# Fitting a helical minibinder to a sigma-70 region 2 domain

A helical surface that mixes oily side chains with polar and charged ones poses a double problem. A binder has to cover the nonpolar parts closely, while leaving the polar groups either a partner or access to water. The target here, an RNA polymerase sigma-70 region 2 domain-containing protein from Bacteroidota, offers such a surface to an 83-residue helical minibinder.

Target sequence: MSYNSRYHHTAVQLQEEHLIIEAAKADPNNFAPLYDKYYKQIFGYLYQRMEDKDTAFDLTSQVFLKALTNLSKYEFKGVPFASWLYRIAHSELMQLFREQKINVVSMRILAT

Starting binder: MSEKEEKKAKKLKFKLFIYAFQLKWIKKESENSSSSSSSSEEFESLAKKVLKRMDKILKDPSDSESIKKVKKEAEKELEKALQ

A model of the two together, with the target as the first chain:
């Protein structure tokens, strides 16, 4: 039986990451370590759920842009920063699917 | 500068930082990958795409003078990040 992914982060590791996040709020150059740490995970999550690498790359960029833009509102909750990134990624993915689904339906209606 | 222009300028600045992080990441991954020609071409293509997007932001002719100033300041901040 597998453990949940939280066993990868000790309390010390969570506190160290929290300090990096606070530094990034003051200066966007300090966001680089968070980007480097989590890029592959977020890209892999998105790419696995769509068929186009370029779209997944672009959506990954949007996820990190939203994270950086809203970082001042981020509140440390004792969980890894990745949890918040995955929520953003999921939201972006669902929005993209809604837009694609609406366009396909609209094109079929107009064609009839 | 209006509140709407300030939000636009901040978002464009952060876009430039995200693209800079992407370029550094691409460079690091291309150096870690073996000398496969298809892998190298893929990384080069991706880097060219990111550079083109940065250039489009930096050279947008519709920008107000205040937006152009913020972009120039951000570009100078990024020169260290890209070295």
């Amino acid at each position: 039986m597998s453990y949940n992914s939280r066993y990868h982060h000790t309390a010390v590791q969570l506190q160290e990451e929290h300090l990096i996040i606070e530094a990034a709020k003051a200066d966007p150059n300090n966001f680089a370590p968070l980007y480097d740490k989590y890029y592959k995970q977020i890209f892999g999550y998105l790419y696995q759920r769509m068929e186009d690498k370029d779209t997944a790359f672009d959506l990954t960029s949007q996820v990190f842009l939203k994270a950086l833009t809203n970082l001042s509102k981020y509140e440390f909750k004792g969980v890894p920063f990745a949890s918040w990134l995955y929520r953003i990624a999921h939201s972006e993915l669902m929005q993209l699917f809604r837009e694609q689904k609406i366009n396909v339906v609209s094109m079929r209606i107009l064609a009839t | 500068m209006s509140e709407k222009e300030e939000k636009k300028a901040k978002k464009l600045k952060f876009k430039l930082f995200i693209y800079a992080f992407q370029l550094k990441w691409i460079k690091k991954e291309s150096e870690n990958s073996s000398s496969s020609s298809s892998s190298s071409e893929e990384f080069e293509s991706l880097a060219k795409k990111v550079l083109k997007r940065m250039d489009k932001i930096l050279k947008d002719p519709s920008d107000s003078e205040s937006i152009k100033k913020v972009k120039k300041e951000a570009e100078k901040e990024l020169e260290k990040a890209l070295q």

All structures and outcomes below are model predictions, plausible but never measured.

The binder's first helix lies across a nonpolar patch that includes the target's Pro28, Phe31, Leu65 and Leu68. Its second helix meets the target's Phe57 and nearby charges. Each variant is built on, and compared with, the best design so far, called the template. Substitutions always refer to the binder.

## Lys11Leu

What does a nonpolar side chain do at position 11 of the first helix?

Result: Computed binding is essentially unchanged. Lys11 only grazes the target's Leu65, while leucine rests against it. The added contact brings no evident benefit, so lysine stays.

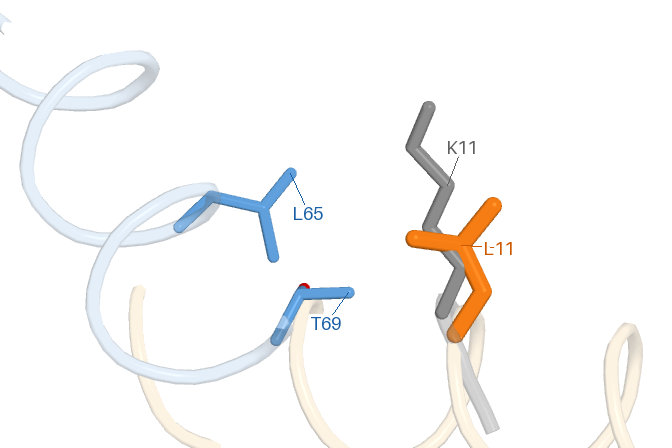
Lys11Leu beside target Leu65 and Thr69, with the old side chain in gray, the new one in orange and target residues in blue. Dashes in these pictures mark polar contacts in a single prediction; some don't hold up in repeat predictions, and the text doesn't count them.

## Phe21Tyr

How does a hydroxyl on this first-helix ring affect the fit?

Result: The modelled interface deteriorates. Phe21 sits against the target's Phe31, Ala32 and Tyr35. Tyrosine gains a hydrogen bond to the backbone of target Pro28 but leaves Phe31, and binder Gln22 loses its hydrogen bond to target Ser61. Accommodating the hydroxyl may cost more than it returns.

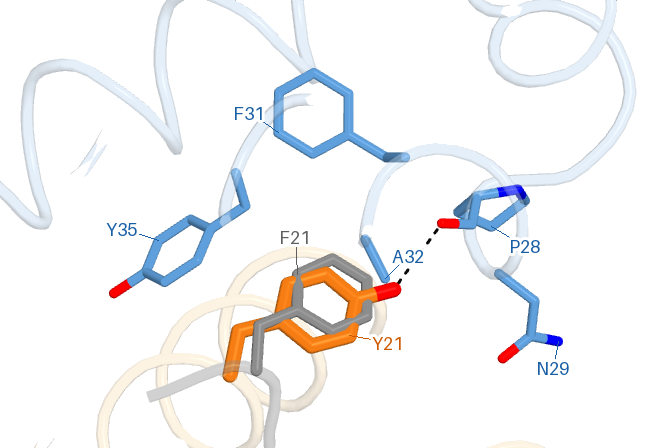
Phe21Tyr with target Pro28, Phe31, Ala32 and Tyr35.

## Ile18Met

What happens with a longer, unbranched side chain in the middle of the patch?

Result: Predicted affinity falls. Ile18 touches the target's Phe31, Phe64, Leu65 and Leu68. Methionine reaches Ser61 but gives up Phe31 and Leu68, suggesting that isoleucine's compact branch fills this space better.

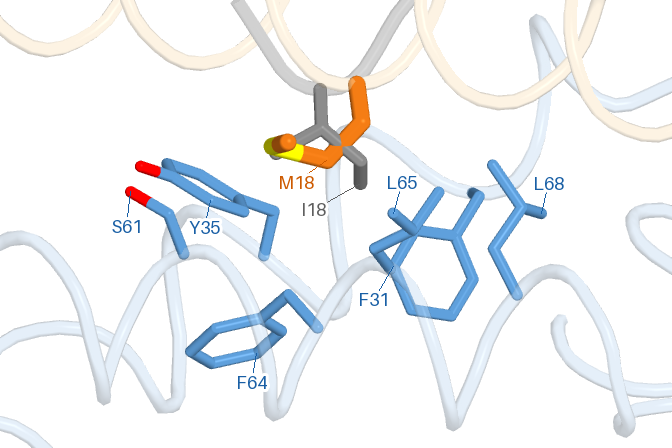
Ile18Met among target Phe31, Ser61, Phe64, Leu65 and Leu68.

## Glu29Asp

Does the length of this first-helix acid matter?

Result: The variant is less likely to bind, by the model. Glu29 forms a salt bridge with the target's Lys40. Aspartate has the same charge but is one carbon shorter, and it hardly reaches the lysine.

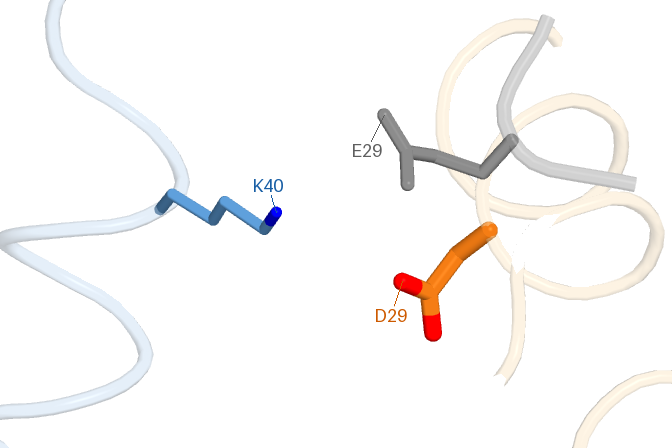
Glu29Asp and target Lys40.

## Leu46Phe

What does an aromatic ring do on the second helix?

Result: Predicted affinity holds about level. Leu46 leans on the target's Phe57, and phenylalanine extends that contact to Lys53 and Asp54. These charged neighbours probably offer a nonpolar ring little, and leucine is kept.

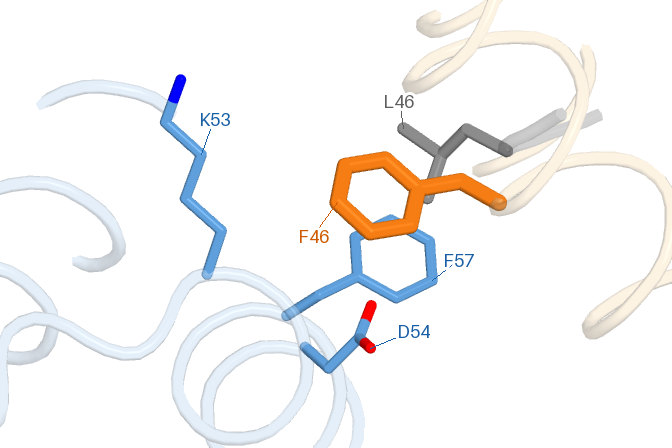
Leu46Phe with target Lys53, Asp54 and Phe57.

## Phe14Trp

How does a larger ring sit at position 14?

Result: Computed binding goes down. Both rings contact the target's Pro28, Leu68 and Thr69. Elsewhere, binder Trp25 leaves target Lys40 and binder Ile26 meets target Phe57. The bulk may nudge the first helix, but the contacts give no clear cause.

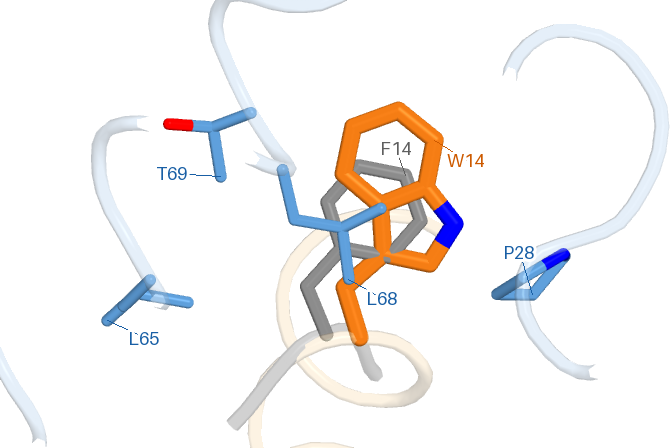
Phe14Trp near target Pro28, Leu68 and Thr69.

## Lys15Phe

What follows from swapping this first-helix lysine for a ring?

Result: The modelled interface deteriorates. Lysine and phenylalanine both lie against the target's Leu65, so the contacts do not explain the difference. Lysine may simply suit a partly exposed spot, with its carbon chain on the leucine and its charge in water.

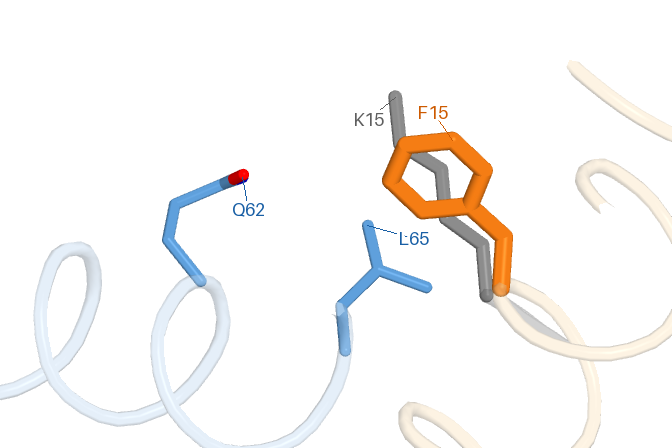
Lys15Phe beside target Gln62 and Leu65.

## Phe14Ile

How does a smaller, branched side chain compare with the ring?

Result: Predicted affinity drops. Isoleucine keeps the target's Leu68 but loses Pro28 and Thr69. Reduced coverage could contribute, as could branching next to the backbone, which restricts how a side chain sits on a helix.

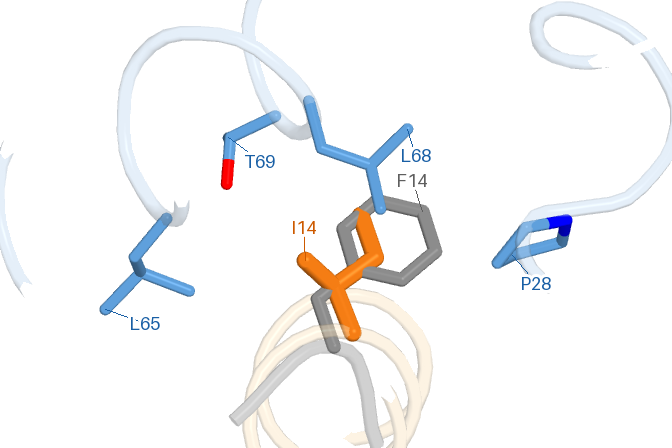
Phe14Ile with target Pro28, Leu68 and Thr69.

## Phe21Val

What does valine do in place of this phenylalanine?

Result: Computed binding goes down sharply. Valine retains only the target's Tyr35, losing Phe31 and Ala32. It probably leaves a poorly filled space where the ring was.

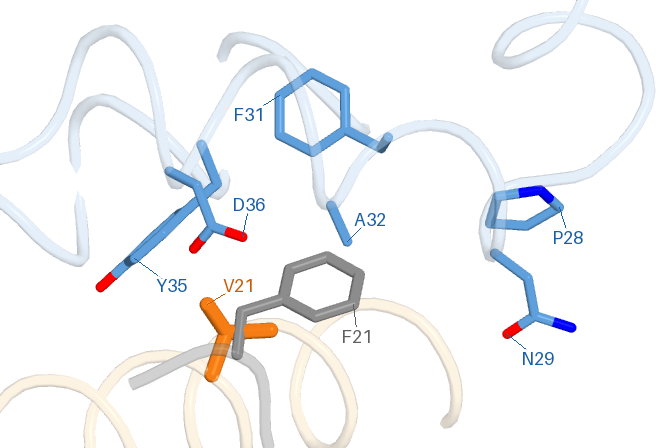
Phe21Val facing target Phe31, Ala32 and Tyr35.

## Phe17Lys

How does a charged side chain fare at position 17 of the first helix?

Result: The model rates this variant less likely to bind. Phe17 covers the target's Pro28 and Asn29, whereas lysine only hydrogen-bonds to Asn29. Proline stacks well against aromatic rings, and a bond that competes with water seems a poor exchange.

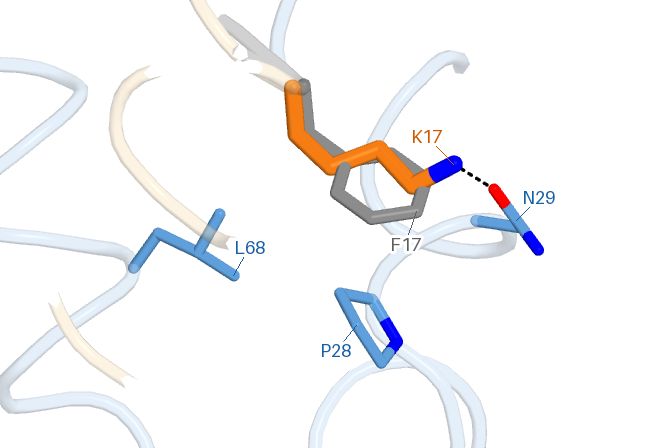
Phe17Lys near target Pro28 and Asn29.

## Leu46Ile

Does moving the branch point at position 46 matter?

Result: The modelled interface is about as good as before. Either isomer contacts the target's Phe57. Around that ring, binder Phe43 moves in and binder Val50 moves away, while the salt bridge from binder Glu29 to target Lys40 disappears. The shifts appear to balance, and the template is still the starting design.

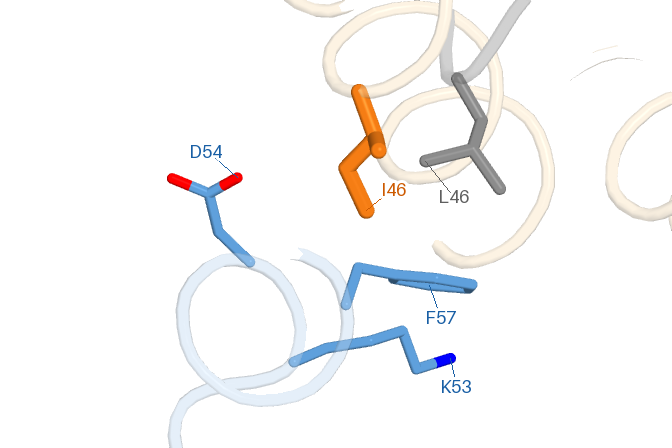
Leu46Ile with target Lys53, Asp54 and Phe57.

## Ile18Trp

What happens with the largest side chain at position 18?

Result: Predicted affinity falls steeply. Where isoleucine nestles among the target's Phe31, Phe64, Leu65 and Leu68, tryptophan leaves the model without a reliable binding arrangement. The likely reason is too little room.

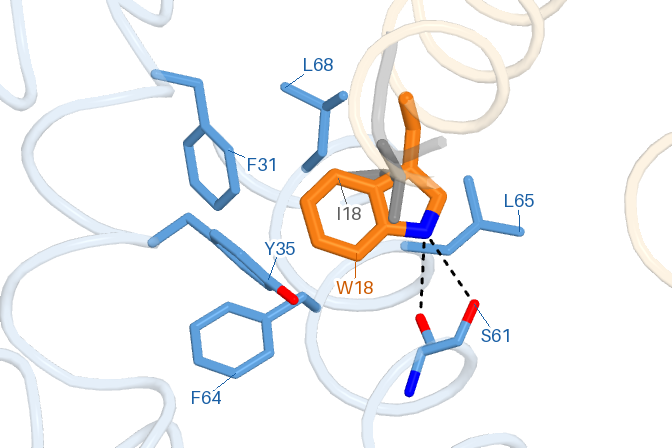
Ile18Trp with target Phe31, Phe64, Leu65 and Leu68.

## Trp25His

How does a smaller, more polar ring behave further along the first helix?

Result: The modelled interface improves, and this variant becomes the template. Trp25 contacts the target's Tyr39 and Lys40, while histidine keeps only Tyr39. The contacts alone do not account for the gain, though a compact polar ring may be easier to accommodate here.

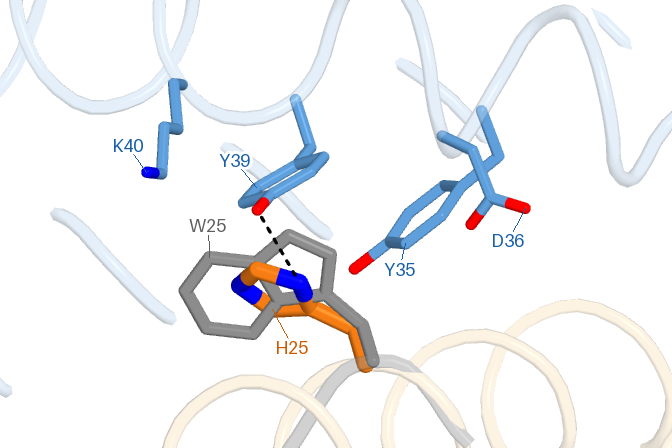
Trp25His beside target Tyr39 and Lys40.

## Phe21Leu

With His25 in place, what does leucine do at position 21?

Result: Computed binding goes down. Leucine holds the target's Ala32 and Tyr35 but misses Phe31, and binder Gln22 loses its hydrogen bond to target Ser61. Being nonpolar does not appear sufficient at this position.

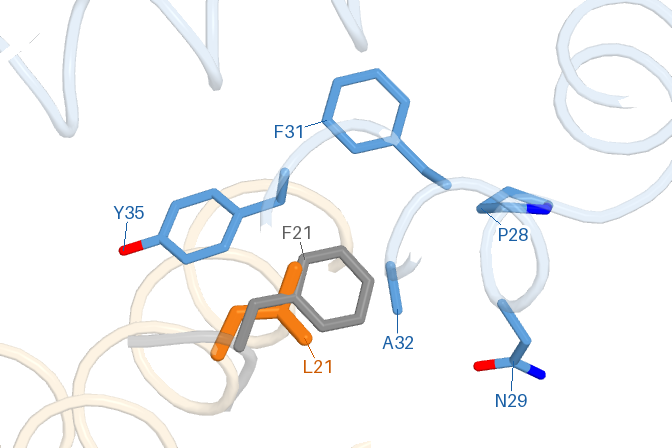
Phe21Leu with target Phe31, Ala32 and Tyr35.

## Lys15Phe and Phe17Ile

What comes of adding a ring at position 15 while removing one at 17?

Result: The variant is much less likely to bind, by the model. Phe15 keeps the lysine's contact with the target's Leu65, and Ile17 keeps Pro28 but loses Asn29. Lys15Phe was unfavorable alone on the earlier template, but Phe17Ile is not tested alone, so the loss cannot be divided between them.

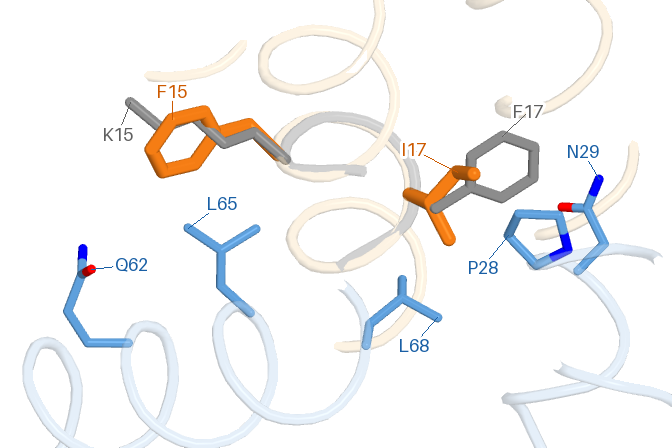
Lys15Phe and Phe17Ile near target Pro28, Asn29 and Leu65.

## Phe21Ala

What if only a methyl group remains at position 21?

Result: Predicted affinity falls. Alanine still touches the target's Ala32 and Tyr35 but, like every replacement tried here, loses Phe31. The drop is milder than with valine, although on a different template, so size is probably not the whole story. Alanine's stronger preference for helices may help.

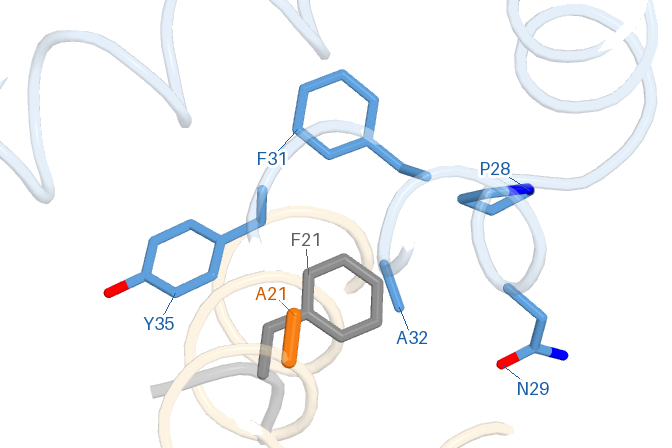
Phe21Ala facing target Phe31, Ala32 and Tyr35.

## Gln22Asp

How does a short acid compare with this first-helix amide?

Result: Computed binding goes up, and Asp22 joins His25 in the template. Gln22 rests on the target's Tyr35 and Phe57 and hydrogen-bonds to Ser61. Aspartate stays against Phe57 and hydrogen-bonds to both Tyr35 and Ser61, whose hydroxyls are natural partners for a carboxylate.

The binder's Lys13, Ile18 and Ile26 also pick up contacts with target Pro28, Ser61 and Phe57, respectively. Together these changes seem to outweigh a lost salt bridge between binder Glu42 and target Lys53.

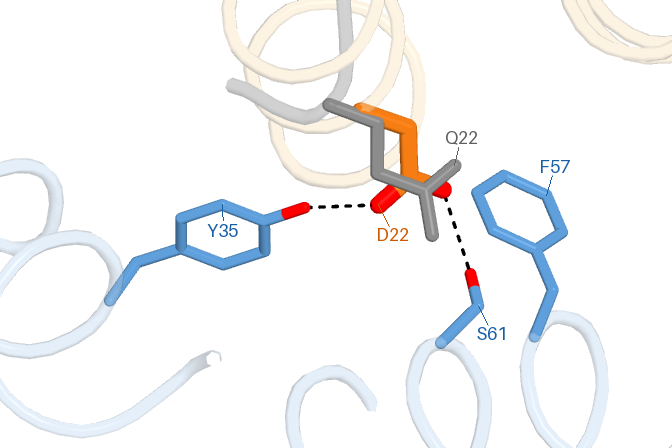
Gln22Asp with target Tyr35, Phe57 and Ser61.

## Phe14Gln

What does a polar, flexible side chain do at position 14?

Result: Predicted affinity stays about the same, and Phe14 is retained. Glutamine keeps the target's Leu68 and loses Pro28 and Thr69, just as isoleucine did, so those lost contacts cannot by themselves explain isoleucine's penalty. Glutamine's unbranched shape, or the newer template, may make the difference.

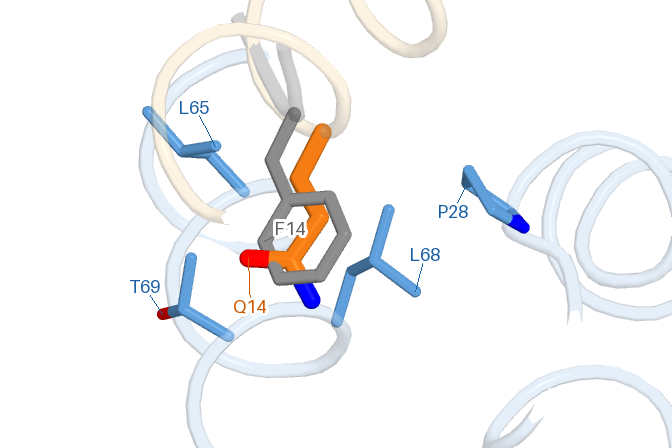
Phe14Gln near target Pro28, Leu68 and Thr69.

## Ile26Leu and Ala81Met

What happens with a leucine on the first helix and a methionine on the third?

Result: The modelled interface improves, and both substitutions are carried forward. Position 26 contacts the target's Phe57 before and after, and position 81 only brushes target Asn29 in either form. The contacts do not explain the gain, and neither substitution can be credited separately.

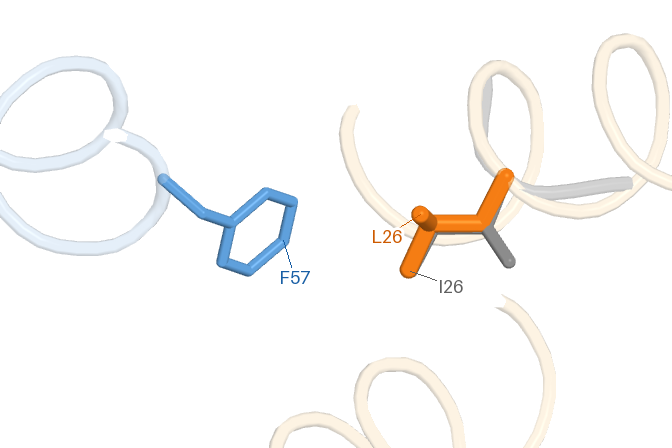
Ile26Leu next to target Phe57.

## The resulting design

The best design combines Gln22Asp, Trp25His, Ile26Leu and Ala81Met. Its predicted binding is far better than that of the starting design, and the model is confident in its interface.

Final binder: MSEKEEKKAKKLKFKLFIYAFDLKHLKKESENSSSSSSSSEEFESLAKKVLKRMDKILKDPSDSESIKKVKKEAEKELEKMLQ

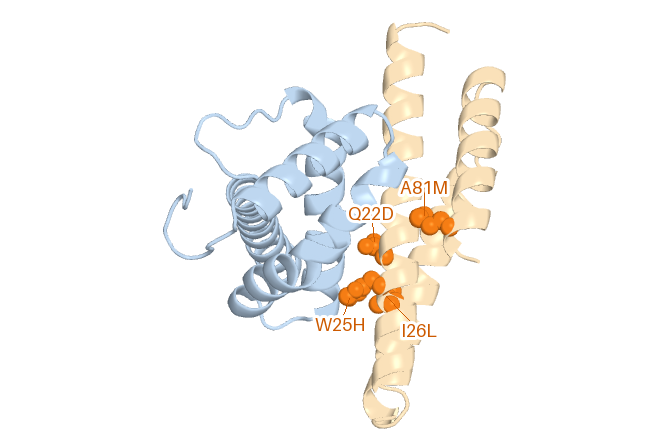
The final complex, with the target in pale blue, the binder in pale orange and the side chains that differ from the start as orange spheres.

## What this target wants from a binder

The predictions favor a closely fitted nonpolar core on the binder's first helix: Ile18 among the target's Phe31, Phe64, Leu65 and Leu68, Phe21 against Phe31, Ala32 and Tyr35, and Phe17 over Pro28 and Asn29. Position 14 works with phenylalanine or, on a later template, glutamine.

Beside that core, they favor polar side chains: Asp22 for the hydroxyls of target Tyr35 and Ser61, His25 against target Tyr39, and Lys15 along target Leu65.

The binder's Leu26, Leu46 and Val50 surround target Phe57, with position 46 tolerating other nonpolar shapes. In the final model, binder Glu42 pairs with target Lys53, binder Lys49 with target Asp54 and Asp58, and binder Arg53 with target Asp58, though none of these binder residues is varied. Glutamate is preferred over aspartate at position 29, even though its salt bridge is absent from the final model.

The predictions argue against tryptophan or methionine at 18, any of the tested replacements for Phe21, lysine at 17, phenylalanine at 15, and tryptophan or isoleucine at 14. On this surface, extra bulk or an extra contact does not reliably raise predicted affinity.